# Minibinder changes against a RES domain-containing protein

Target, a RES domain-containing protein from Sphingomonadales: MTWHLIRLDLARADAYPDGSHEHCYLLRLPLDDAGLIDQAALHAAPEQATVLRSRPDQPERTGHVGRAGAGWVFSYEPGEGDDEALFHLETHPLREGDFLTLTEASGETLCFEVISSRALADA

Starting design, a 71-residue minibinder: RRRRLRLTDEQRERLAEMGRQFPGARSWILYQVGQGFSLEEVQARLEEQADLLSPRGARAVREFLAWVAAQ

In silico complex, binder last:
């Protein structure tokens, strides 16, 4: 198990033919050797499981990643118009070059590419 | 021989302004200042560590540091 910094960018789709590097998430998550989220490690240090959300022309938002039922959610900090967002990080590896889907707070389900997954040296 | 980066009150105020849009960028800069790196070292570390920031956040840091260097 190693903590990783993971970058997700909006992938190419019919509505976004070139994707978007500015529609992105930065995640700090503990990953096992298979690249899956290590739930025990996340539970042991929940304050370290973070998300930064970046959008064109909007302030960036920060928050935490948590378990919600069968999926994962991004819960952004209060006082910044915090809405609890339900994101399904499917149970496949968060490896560079992989694709995954997220359901954003708008209800829209979008495809994201794992741009990078970098092991954090601070362990 | 490199002098540590120290932000003036004006520079701290502008950093706070930038941090309302880019809190990760502000946190990253404050961490470098707290570690005692020089301006040149912080600029080099940005290019090595740009992937720790969003693309917009990294641009904001680069612009802020260039502004500090020009004063």
């Amino acid at each position: 198990m190693t903590w990783h910094l993971i970058r997700l960018d909006l992938a190419r789709a019919d509505a976004y033919p070139d994707g978007s590097h500015e529609h992105c998430y930065l995640l700090r998550l503990p990953l096992d050797d298979a690249g899956l989220i290590d739930q025990a490690a996340l539970h042991a240090a929940p304050e370290q499981a973070t998300v930064l959300r970046s959008r064109p022309d909007q302030p960036e938002r920060t928050g935490h990643v948590g378990r919600a039922g069968a999926g994962w959610v991004f819960s952004y900090e209060p006082g910044e118009g915090d809405d609890e967002a339900l994101f399904h990080l499917e149970t496949h590896p968060l490896r560079e070059g992989d694709f995954l889907t997220l359901t954003e707070a708008s209800g829209e389900t979008l495809c994201f590419e794992v741009i990078s997954s970098r092991a954090l040296a601070d362990a | 021989r490199r002098r540590r980066l120290r932000l003036t009150d004006e520079q701290r105020e502008r950093l706070a302004e930038m941090g309302r849009q880019f809190p990760g960028a502000r946190s990253w800069i404050l961490y470098q200042v707290g570690q005692g790196f020089s301006l040149e070292e912080v600029q080099a570390r940005l290019e090595e560590q740009a992937d720790l920031l969003s693309p917009r956040g990294a641009r904001a840091v680069r612009e802020f540091l260039a502004w500090v260097a020009a004063q």

## The site

All structures and binding outcomes described here come from computation, and none has been measured.

The site combines strand residues of the target, including L5, R7 and R118, with loop residues H21, E22 and R55 through E60. Target E60 is a hub: binder Q21 makes a backbone-to-backbone hydrogen bond with it, binder F22 and P23 rest against it, and binder S54 hydrogen-bonds to it. From the binder's helix 3, D51 and L52 reach the strands. From helix 4, P55 lies against target R7 and H21, while R56 and R59 engage the loops.

Each design is made from the best one so far, called the parent, and compared with it. Changes are always in the binder. Both chains have an L52 and an S54, so target residues are labelled as such.

## D51→N

In helix 3, D51 forms a salt bridge with target R118. Changing it to asparagine is expected to hurt badly, and the binder can no longer be placed with confidence. Asparagine has nearly the same shape but is neutral, which suggests that the negative charge matters here.

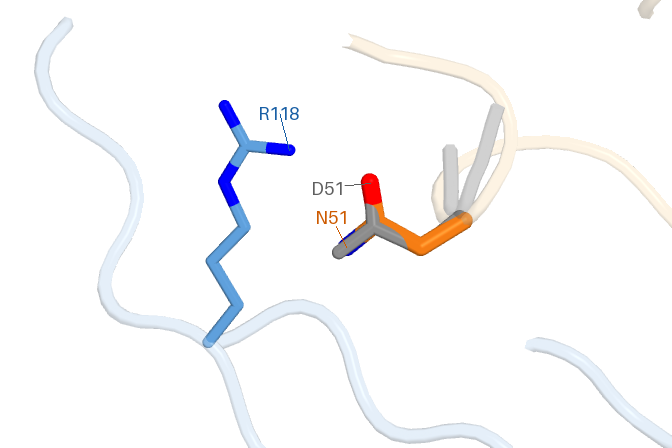
D51→N overlaid on the parent's pose near target R118, with the old side chain gray, the new one orange and the target blue. Here and below, any dashes link polar atoms that lie close in one sampled model; the description keeps to bonds found in a majority of the models.

## S54→N

Binder S54, in the loop before helix 4, hydrogen-bonds to target E60. The asparagine design is far inferior by the score and has no reliable docked position. An amide can also donate a hydrogen bond, so serine's small size and hydroxyl geometry may be what suits this spot.

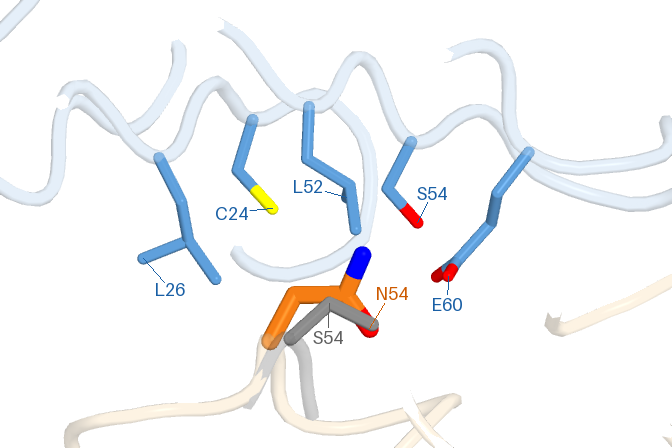
S54→N overlaid on the parent's pose, with target C24, L26, L52, S54 and E60.

## L30→A and A60→R

Neither L30 in helix 2 nor A60 in helix 4 touches the target consistently. Together the changes are expected to hurt greatly. The binding mode becomes uncertain, and the contacts do not explain why. Shrinking a leucine or enlarging an alanine could disturb the binder's own helix packing.

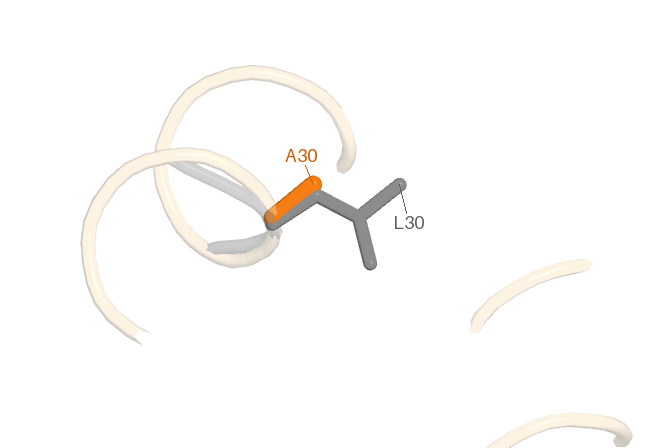
L30→A overlaid on the parent's pose, with no target residue near enough to draw.

## Q21→I and L52→M

Q21 in helix 1 lies against target P59 and bonds to the backbone of target E60, while binder L52 in helix 3 meets target L5. By the score, this design is much inferior, and no dependable complex emerges. A branched isoleucine might shift the backbone pairing, or a flexible methionine might fit poorly; the two effects cannot be separated.

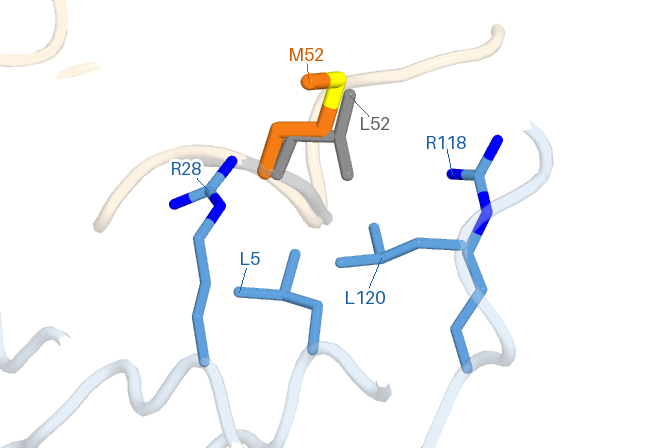
L52→M overlaid on the parent's pose, among target L5, R28, R118 and L120.

## S54→W

Tryptophan replaces the loop serine that bonds to target E60. The change is expected to hurt severely, leaving the binder's placement unresolved. The bulky indole probably cannot fit where the small hydroxyl sits.

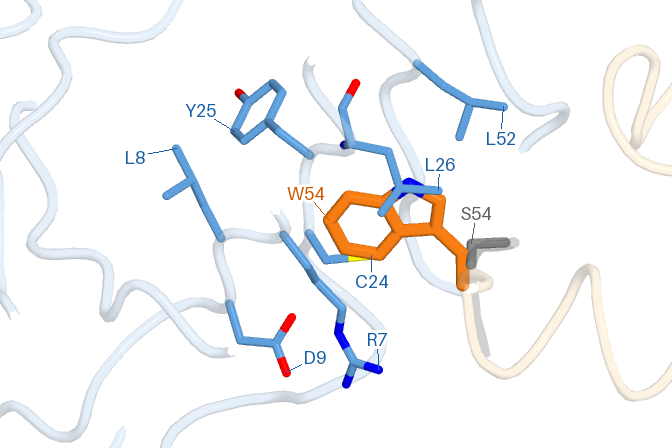
S54→W overlaid on the parent's pose, with target residues including R7, C24, L26 and L52.

## S54→M

Here the same serine, partner to target E60, becomes methionine. The result is far inferior by the score, with no trustworthy pose. Methionine is flexible, but it is longer and has no side-chain hydrogen-bond donor, so both crowding and loss of the bond are plausible causes.

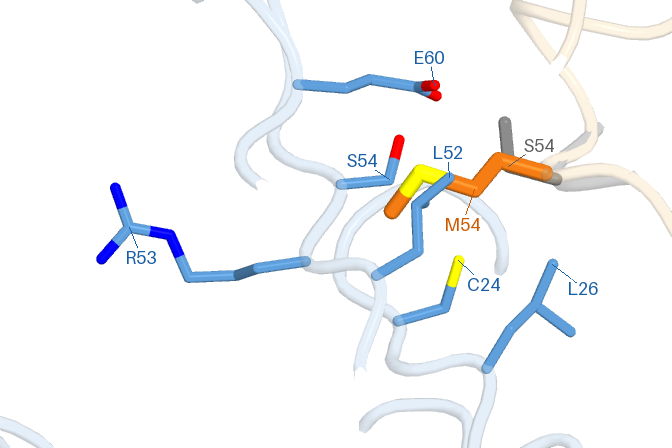
S54→M overlaid on the parent's pose, beside target C24, L26, L52, R53, S54 and E60.

## G34→K and L52→I

G34 in helix 2 has no lasting target contact, and binder L52 rests on target L5. The pair is expected to help, and this design becomes the parent.

K34 also makes no consistent contact. I52 only grazes target L5, L26, R28 and R118, and binder P55 loses its packing against target H21, so the contacts do not account for the gain. Lysine may stabilize the helix better than glycine, or isoleucine may suit the strand surface, but neither change is tested alone.

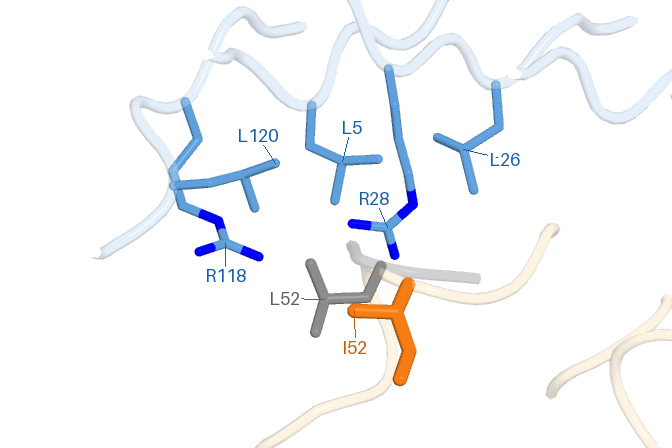
L52→I with target L5, L26, R28, R118 and L120.

## R56→E

In the parent, R56 of helix 4 lies along target E22, R55 and P56 and hydrogen-bonds to the backbone of target R55 and Q58. Reversing its charge is expected to hurt greatly. No clear binding mode remains. Glutamate cannot donate hydrogen bonds to backbone carbonyls, and it is probably repelled by target E22.

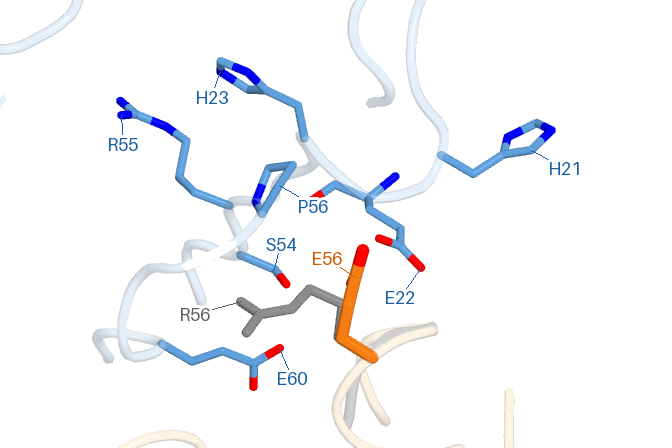
R56→E overlaid on the parent's pose, with target residues including E22, R55, P56 and E60.

## P55→E and G57→R

At the start of helix 4, P55 sits against target R7, and G57 just brushes target E60. This design is much inferior by the score and cannot be docked with confidence. Although the new charges look complementary to those neighbors, losing the proline ring or adding bulk at the glycine may outweigh any attraction.

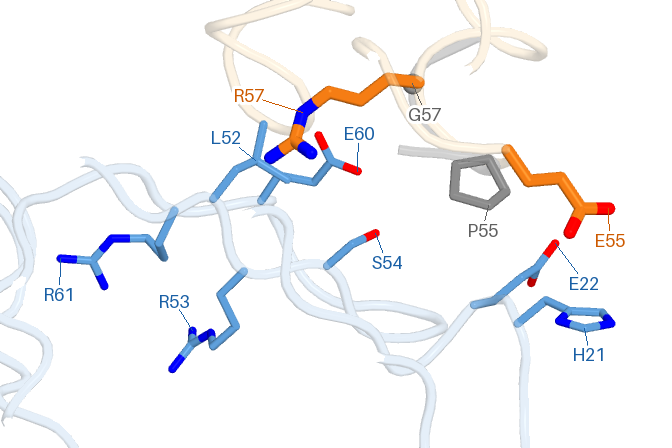
P55→E and G57→R overlaid on the parent's pose, with target residues including H21, E22 and E60.

## F22→Y

F22, in the loop after helix 1, leans on target E60. Adding a hydroxyl to its ring is expected to hurt badly, and the predicted complex becomes unreliable. There may be no room at the ring's tip, or the polar group may be buried without a suitable partner.

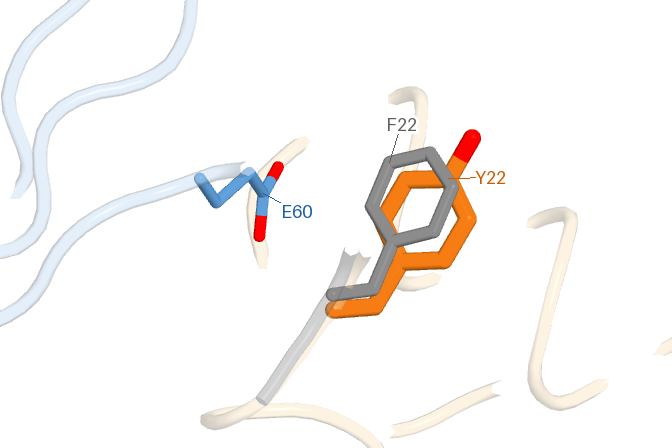
F22→Y beside target E60.

## S54→D

Aspartate takes the place of the binder serine that hydrogen-bonds to target E60. By the score the design is far inferior, and its position on the target is uncertain. The likely problem is that a small donor gives way to a larger, negative group next to another carboxylate.

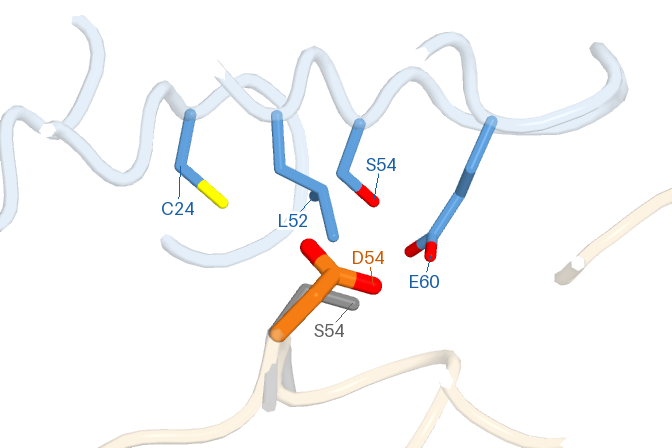
S54→D overlaid on the parent's pose, with target C24, L52, S54 and E60.

## Q21→A and P55→N

Q21 contacts target P59 and the backbone of target E60, while P55 contacts target R7. The combination is expected to hurt greatly and yields no convincing pose. Alanine can still make a backbone hydrogen bond, so lost side-chain packing at either position, or lost proline rigidity, seems the likelier cause.

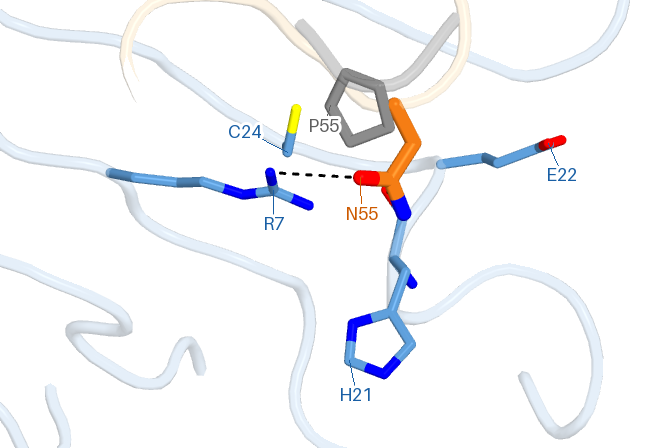
P55→N with target R7, H21, E22 and C24.

## G24→A

G24, early in helix 2, makes no regular contact with the target. The alanine design is superior by the score and becomes the parent, keeping K34 and I52.

The new methyl group lightly touches target L52, and binder I52 now packs against target L5. Alanine favors a helix more than glycine does, so it may steady helix 2 and seat the binder better while adding little bulk.

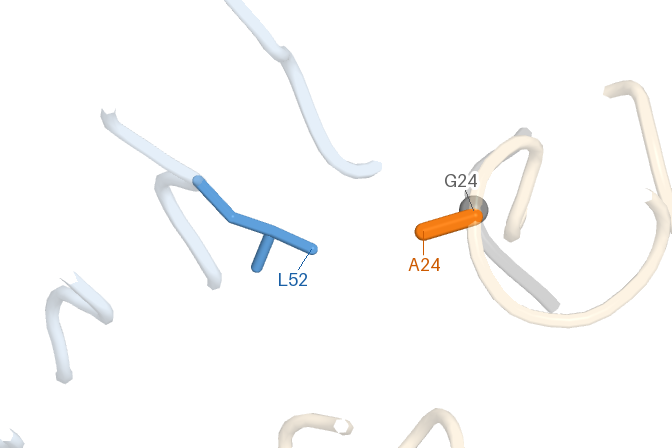
G24→A beside target L52.

## P55→E

In this parent, P55 rests against both target R7 and H21. Glutamate alone at this position is expected to hurt badly. E55 still packs against target R7 and gains a salt bridge with it, but the contact with target H21 is gone. The ion pair apparently cannot make up for proline's compact ring and its restraint on the start of the helix.

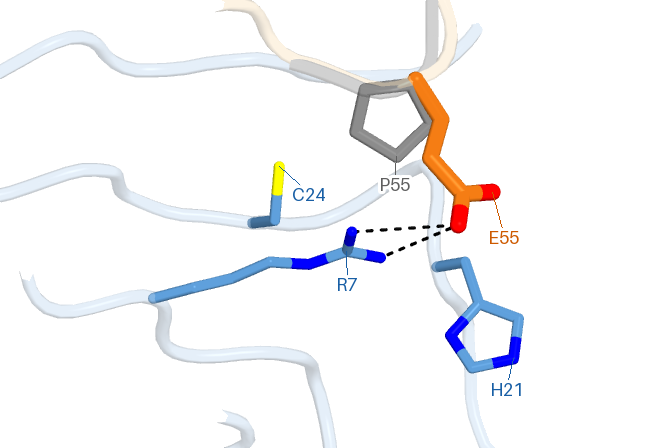
P55→E with target R7, H21 and C24.

## D51→L

Leucine replaces the helix 3 aspartate that pairs with target R118. The design is much inferior by the score. L51 lies against target R118, but the salt bridge is lost. Together with D51→N, this suggests that the position needs a negative charge and that contact alone is not enough.

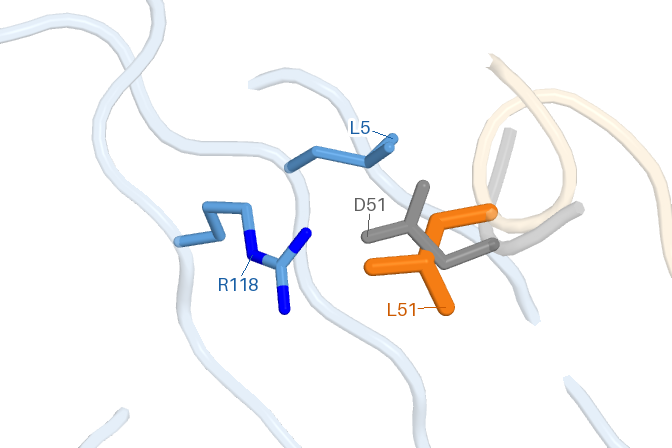
D51→L with target L5 and R118.

## P55→Q

The proline against target R7 and H21 becomes glutamine. This is expected to hurt severely. Q55 only skims those two residues. Since neutral glutamine and charged glutamate both fare poorly, loss of the ring is the probable common cause.

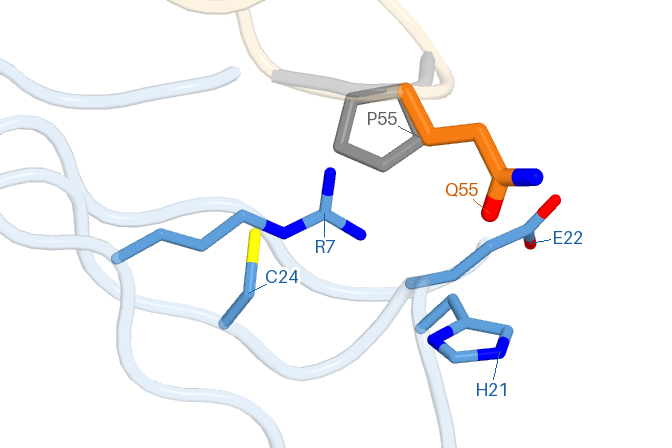
P55→Q with target R7, H21, E22 and C24.

## Q21→Y and G57→Y

Q21 meets target P59 and pairs with the backbone of target E60, a residue that G57 touches lightly. With tyrosine at both positions, the design is far inferior by the score and has no well-defined placement. Either large ring could crowd this target loop, though the pair does not show which.

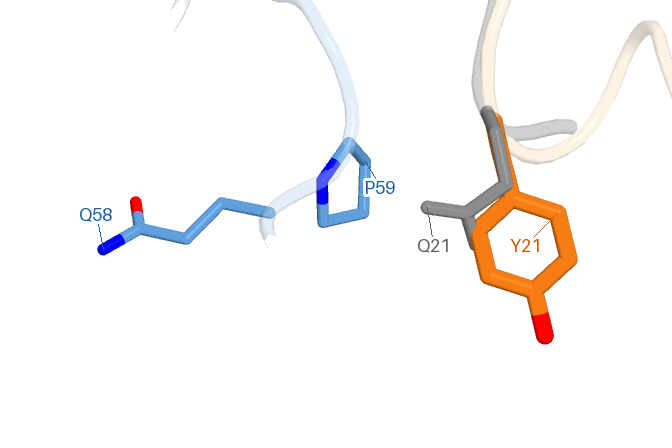
Q21→Y overlaid on the parent's pose, near target Q58 and P59.

## F22→K and R59→K

Loop residue F22 lies against target E60, and R59 in helix 4 forms a salt bridge with target E22. The two lysines are expected to hurt greatly. K22 makes only glancing contact with target E60, and K59 has no stable partner on the target. Lysine lacks both phenylalanine's flat face and arginine's reach and forked tip, so either loss could be responsible.

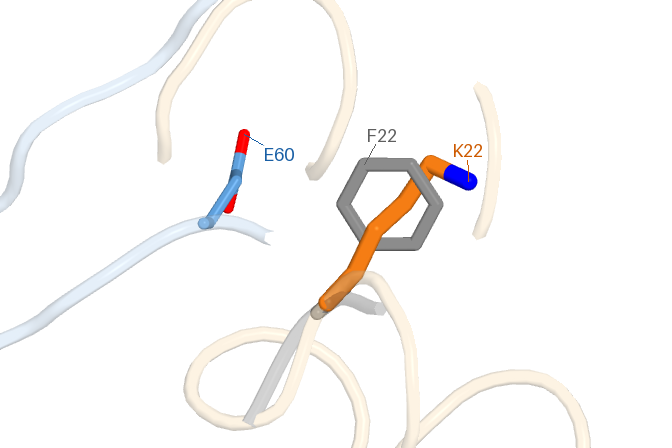
F22→K beside target E60.

## Final design: G24→A, G34→K and L52→I

The best design overall carries these three changes: RRRRLRLTDEQRERLAEMGRQFPAARSWILYQVKQGFSLEEVQARLEEQADILSPRGARAVREFLAWVAAQ

It is far superior to the starting design by the score, and its interface is predicted with confidence.

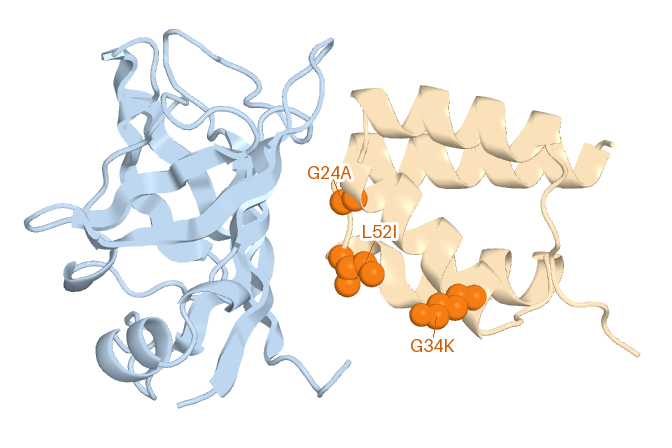
The whole final complex, with the target pale blue, the binder pale orange and the side chains from G24→A, G34→K and L52→I as orange spheres.

## What this target wants from a binder

The predictions favor a closely fitted set of polar contacts. These are an aspartate at binder position 51 for target R118, a small hydroxyl donor at binder position 54 for target E60, and an arginine at binder position 56 for the backbone of target R55 and Q58. For packing, they favor phenylalanine at binder position 22 against target E60, proline at 55 against target R7 and H21, and a branched hydrophobic residue at 52 facing target L5. Binder Q21 and R59 also hold their contacts in the final model, with target P59 and E60 and with target E22 respectively, although neither is changed in isolation.

The favored changes leave the polar contacts intact: alanine for the helical glycine at binder position 24, and K34 together with I52. The predictions argue against enlarging binder S54, neutralizing D51, replacing the P55 ring, reversing the charge of R56 or adding a hydroxyl to F22. Even a new salt bridge is a poor predicted trade when it costs a side chain that already fits.